Biochemist: How does an antibody grip a site where greasy side chains lie among exposed loop backbone and acidic residues? That is the problem posed by this OmpA family protein from Bermanella marisrubri.

The target is: MSQKEVVSEEFPHAGTSMQEGQSLLAANDDESPKQTFLSAVQFDFDSSELTGKARMKLLAKMADLQKQGVSSVSVFGFTDNVGAEAYNKNLAKDRASTVARFLANGGVQINEVVGKPLCCYLVDNESDQNRHVNRRAEIHLGN

The starting Fv, numbered sequentially along each chain, is: VH: EVQLVESGGGLVKPGGSLKLSCTASGFNLENNYMSWVRQTPEKRLEWVAFILVVDDSQYYPDTVKGRFTISRDNAENTLYLQMSSLKSEDTAIYYCARWDFPDYAYWGLGTTLTVSS VL: DIQMTQSPSSLSASLGGRVTITCKASQDIKKQLAWYQHKPGKGPRLLIHYTSELQPGIPSRFSGSGSGRDYSFSISNLEPEDVATYYCLQQGSRRSFGAGTKLELK

Structural biologist: The structures are computed, so every effect on binding is a prediction too. Initially, heavy Y33, F50 and W99 gather around target L122, while light Q32 and R95 hydrogen-bond to the backbone of the same loop.

Biochemist: What happens with heavy W99V and light Q32N?

Structural biologist: Predicted affinity falls sharply. In the baseline, heavy W99 lies against target C120, Y121 and L122, and light Q32 bonds to the target's L118 backbone. The mutant cannot be placed reliably, so blaming the lost indole surface is only an inference.

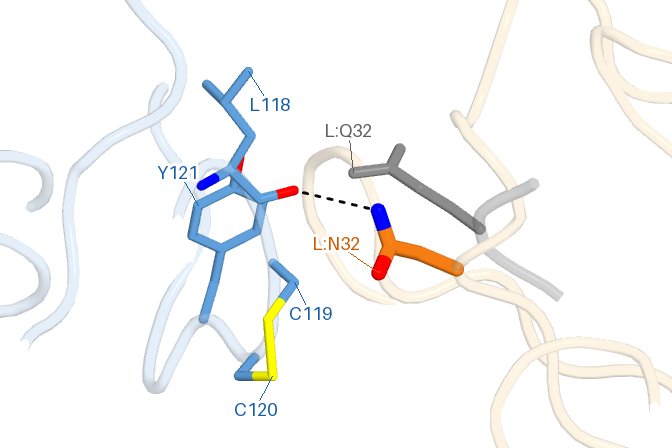
Light Q32N beside target L118 to Y121, with the old side chain gray, the new one orange and target residues blue. These views use one predicted model apiece and draw its polar contacts as dashes; some don't hold up in repeat predictions, and the text doesn't count them.

Biochemist: And heavy W99V with heavy D100R?

Structural biologist: The modelled interaction gets much weaker. Heavy D100 only grazes target Q35, and the arginine's contacts are unknown because the pose is again uncertain. The shared W99V is the natural suspect, though neither mutant isolates it.

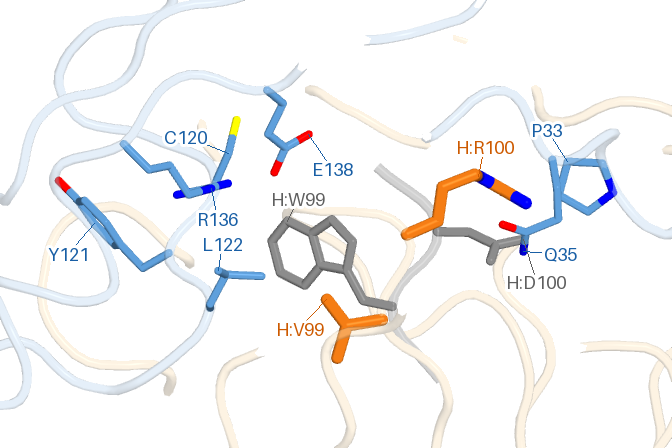
Heavy W99V and D100R, laid onto the baseline pose, near target Q35, C120, Y121 and L122.

Biochemist: What about heavy V54E and P102G?

Structural biologist: Predicted affinity is much higher, and both enter the baseline. Heavy V54 rests against target K57, whereas glutamate lightly meets A40, Q42 and K57. Glycine loosens the proline's contact with target C120. The pose shifts, bringing heavy L52 onto target L122 and V133, while heavy W47 leaves V123 and D124. An acid near lysine or a more flexible CDR-H3 could be responsible.

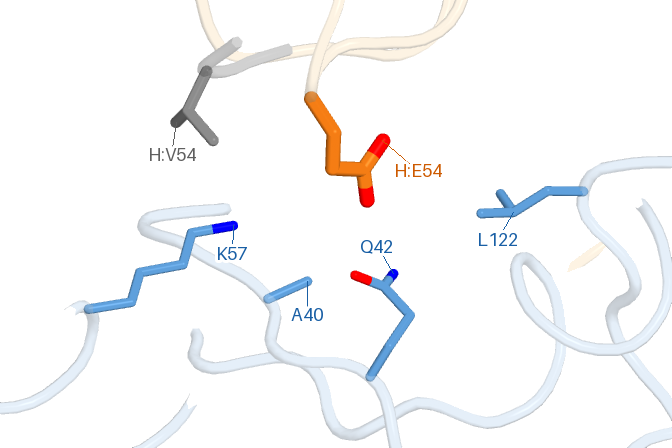
Heavy V54E with target A40, Q42, K57 and L122.

Biochemist: How do heavy N32H and Y59L fare?

Structural biologist: Predicted affinity is far lower. Heavy N32 skims target Q35 and F37, and heavy Y59 leans on target V123. Histidine may fit poorly, or leucine may not replace the ring, but there is no dependable pose to tell from.

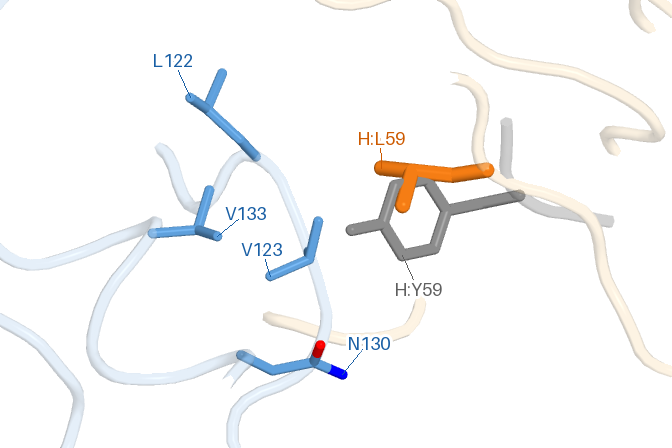
Heavy Y59L near target L122, V123, N130 and V133.

Biochemist: Suppose we take heavy Y106F and light S93D?

Structural biologist: The modelled interaction gets weaker. Either ring at heavy 106 contacts target P33. Light S93, however, hydrogen-bonds to target E126, and aspartate puts a negative charge beside that acid. Repulsion is the likelier explanation.

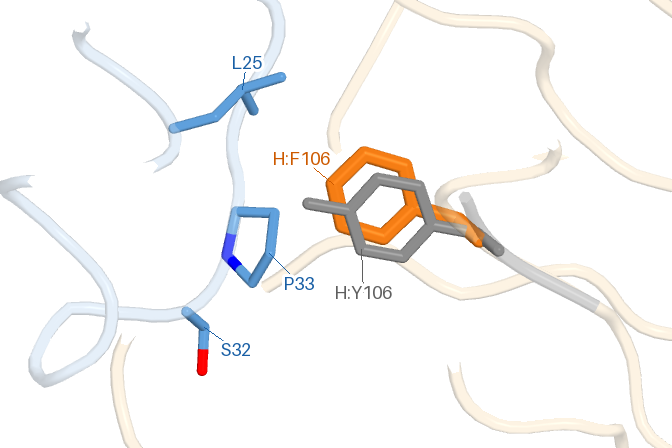
Heavy Y106F with target L25, S32 and P33.

Biochemist: What do heavy N32S and Y33V do?

Structural biologist: Predicted affinity is essentially unchanged, so the baseline stays. Serine makes no lasting contact, and valine merely brushes target L122, where tyrosine covers both F37 and L122. In the shifted pose, heavy E54 reaches target F37 and hydrogen-bonds to S39, but the contacts don't establish why the losses are tolerated.

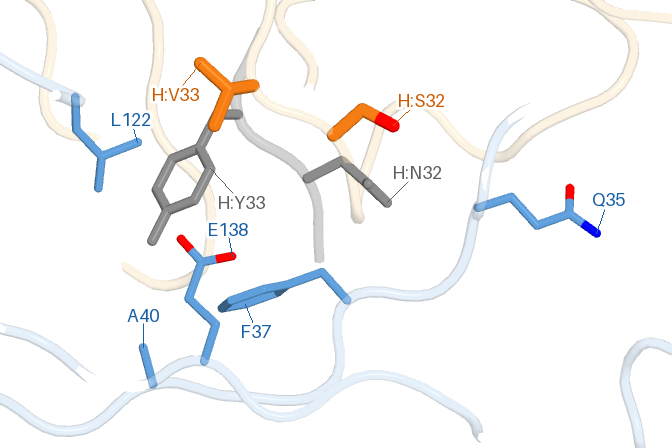
Heavy Y33V and N32S near target Q35, F37 and L122.

Biochemist: And heavy D100L with light Q32N?

Structural biologist: Predicted affinity rises, and both substitutions are carried forward. Heavy D100 has no stable partner, whereas leucine settles against target Q35. The shorter light N32 keeps the bond to the target's L118 backbone and the contact with C119, but gives up Y121. Exchanging an idle charge for packing surface plausibly helps, though the two effects aren't separated.

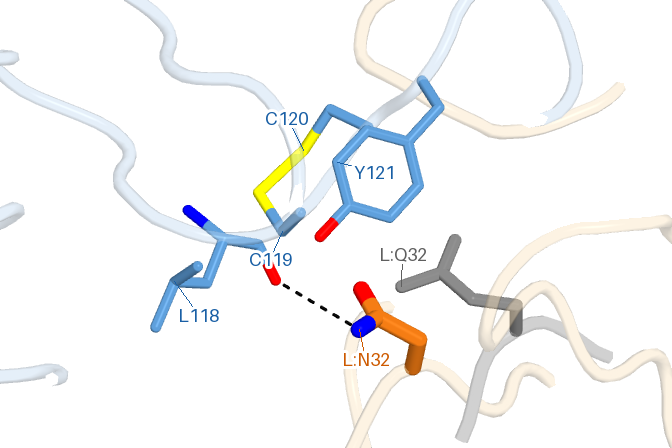
Light Q32N with target L118, C119, C120 and Y121.

Biochemist: What comes of heavy A105V and light Q55L?

Structural biologist: Predicted affinity is lower. Neither position steadily touches the target, before or after, so the effect looks indirect. As the pose moves, heavy W99 gains packing along target C120 to L122, but light Q91 loses its packing and backbone hydrogen bond with target Y121.

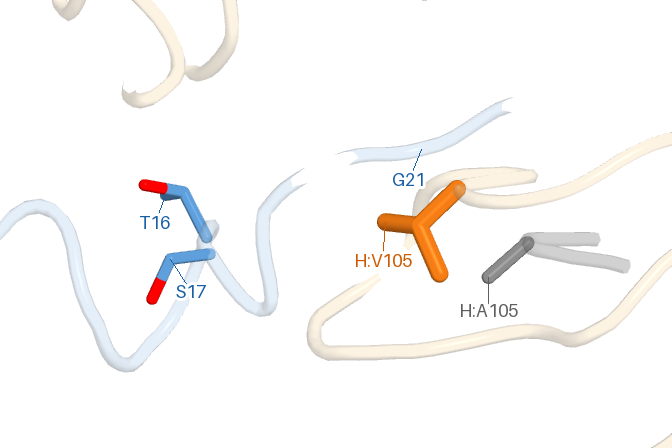
Heavy A105V with target T16, S17 and G21.

Biochemist: How about heavy Y59L with light Y50V?

Structural biologist: The modelled interaction gets far weaker. Leucine still reaches target V123, but valine loses the contact light Y50 makes with target C119, and light Q91 lets go of target Y121. Those losses may explain it, although Y59L has now appeared in two steep predicted declines and remains suspect.

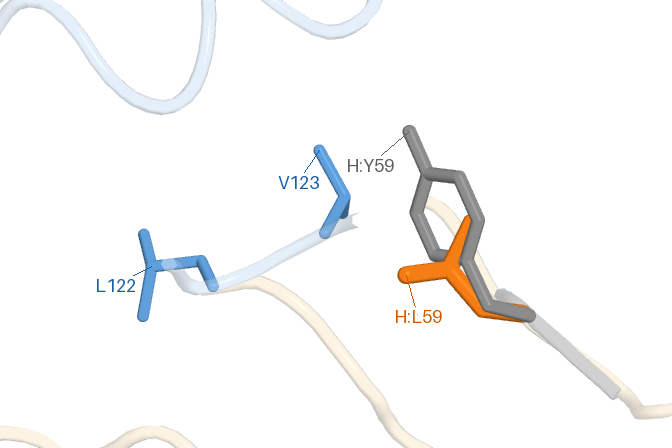
Heavy Y59L beside target L122 and V123, with the old binder laid onto the new pose.

Biochemist: What about heavy N31Q and Y33L?

Structural biologist: Predicted affinity falls. Heavy N31 hardly reaches target F37, while Q31 meets T36 and forms a main-chain hydrogen bond with F37. Leucine at heavy 33 keeps target L122 but loses F37, and heavy L52 leaves target V133. Apparently the new contacts don't repay the lost hydrophobic packing.

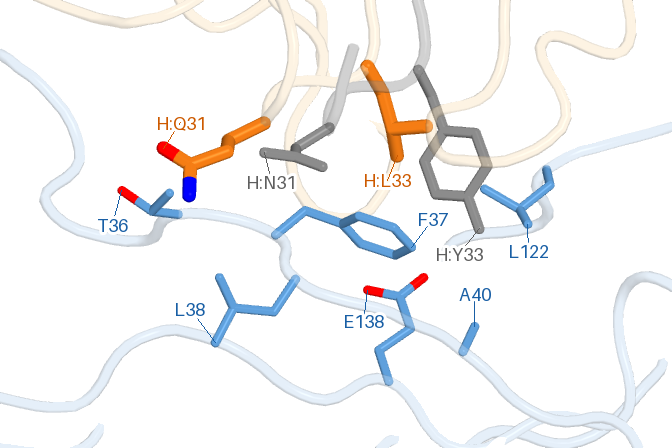
Heavy Y33L and N31Q near target T36, F37 and L122.

Biochemist: And heavy F101L with heavy A105E?

Structural biologist: The modelled interaction gets stronger, making this mutant the baseline. Leucine keeps the phenylalanine's contacts with target F76 and H140 while dropping Q35. Glutamate just reaches target P33, where alanine has no steady contact. Leucine may fit that strand surface more comfortably, but these contacts don't clearly explain the gain.

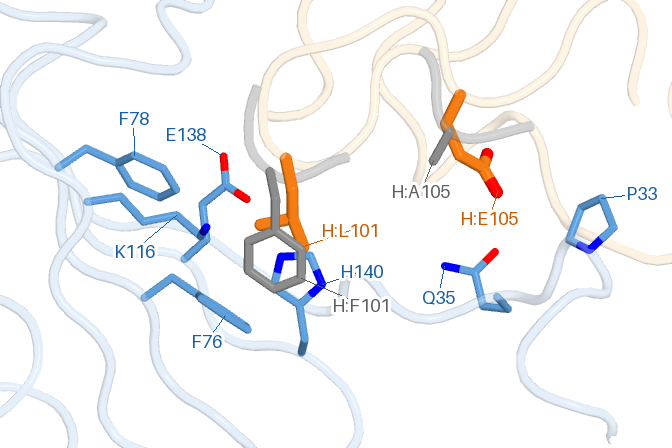
Heavy F101L and A105E with target P33, Q35, F76 and H140.

Biochemist: What happens with heavy L101F and light Q91H?

Structural biologist: This mutant's predicted affinity is lower. The restored phenylalanine adds target F78 and K116 to F76 and H140. Histidine still touches target Y121, but bonds to the backbone of C120 instead of Y121. Either the bulkier ring or the relocated bond could be costly, and touching more residues is evidently no guarantee.

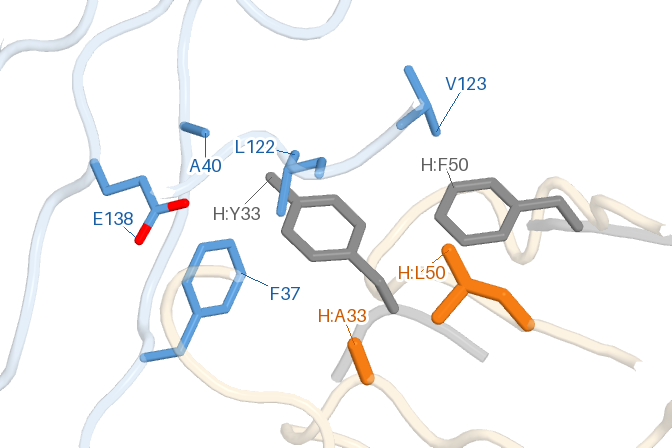
Heavy Y33A and F50L with target F37, L122 and V123.

Biochemist: How do heavy Y33A and F50L compare with that same baseline?

Structural biologist: Predicted affinity falls. Alanine gives up the tyrosine's contacts with target F37 and L122. Heavy F50 sits against target L122, whereas leucine only skirts L122 and V123. Heavy E54 gains a salt bridge to target K57, but light Q91 loses its bond to the target's Y121 backbone. Thinning the aromatic cover around L122 probably outweighs the new ion pair.

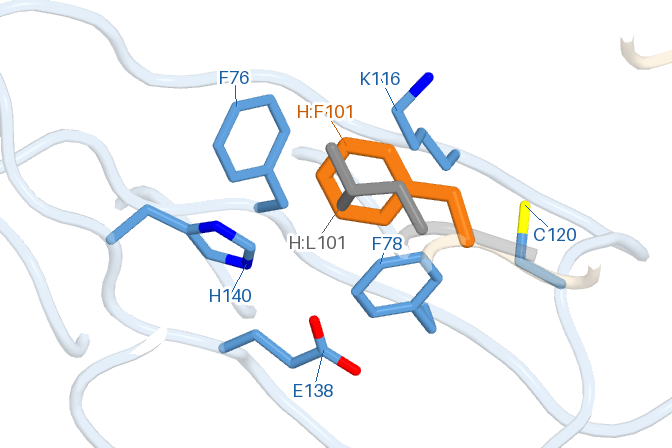
Heavy L101F with target F76, F78, K116 and H140.

Biochemist: And heavy Y33K with heavy Y59F?

Structural biologist: The modelled interaction gets weaker. Lysine keeps target L122 and forms a salt bridge with E138, but abandons F37. Phenylalanine preserves the contact with target V123. Heavy E54 pairs with target K57, yet heavy F50 leaves target L122, heavy L52 leaves V133, and light Q91 loses its backbone bond. Salt bridges carry a cost in shedding water, and here they seem a poor exchange for those contacts.

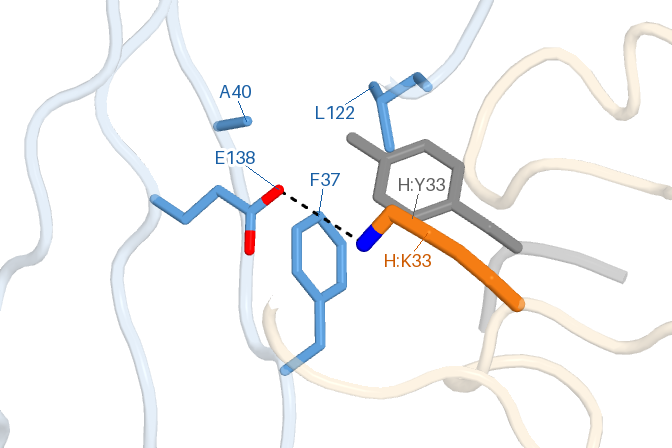
Heavy Y33K with target F37, A40, L122 and E138.

Biochemist: Which design comes out best overall?

Structural biologist: The one carrying heavy V54E, D100L, F101L, P102G and A105E, plus light Q32N. Its predicted affinity is much higher than the starting design's, and its interface is modelled with confidence.

Its sequence is: VH: EVQLVESGGGLVKPGGSLKLSCTASGFNLENNYMSWVRQTPEKRLEWVAFILVEDDSQYYPDTVKGRFTISRDNAENTLYLQMSSLKSEDTAIYYCARWLLGDYEYWGLGTTLTVSS VL: DIQMTQSPSSLSASLGGRVTITCKASQDIKKNLAWYQHKPGKGPRLLIHYTSELQPGIPSRFSGSGSGRDYSFSISNLEPEDVATYYCLQQGSRRSFGAGTKLELK

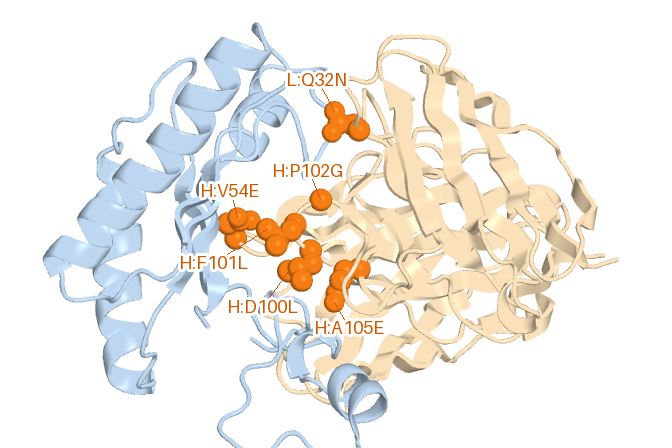
The whole final complex, with the target pale blue, the binder pale orange and side chains that differ from the start as orange spheres.

Biochemist: So what does this target want from a binder?

Structural biologist: The predictions favor hydrophobic cover over target F37, L122, V123 and V133, supplied by aromatics at heavy 33, 50 and 59 and leucine at heavy 52. In CDR-H3 they favor keeping W99, with leucines at 100 and 101 against target H140 and, for 101, F76. Glycine at heavy 102 and glutamates at heavy 54 and 105 accompany the gains, though paired substitutions leave individual credit uncertain.

From the light chain, they favor Y50 against target C119 and polar side chains that hydrogen-bond to the target's loop backbone: N32 to L118, Q91 to Y121 and R95 to L122. Target E126 suits the hydroxyl of light S93 and the positive charge of light R94. The predictions argue against an acid at light 93, stripping the aromatic cover, trading packing for salt bridges, and shifts that pull light Q91 away from target Y121.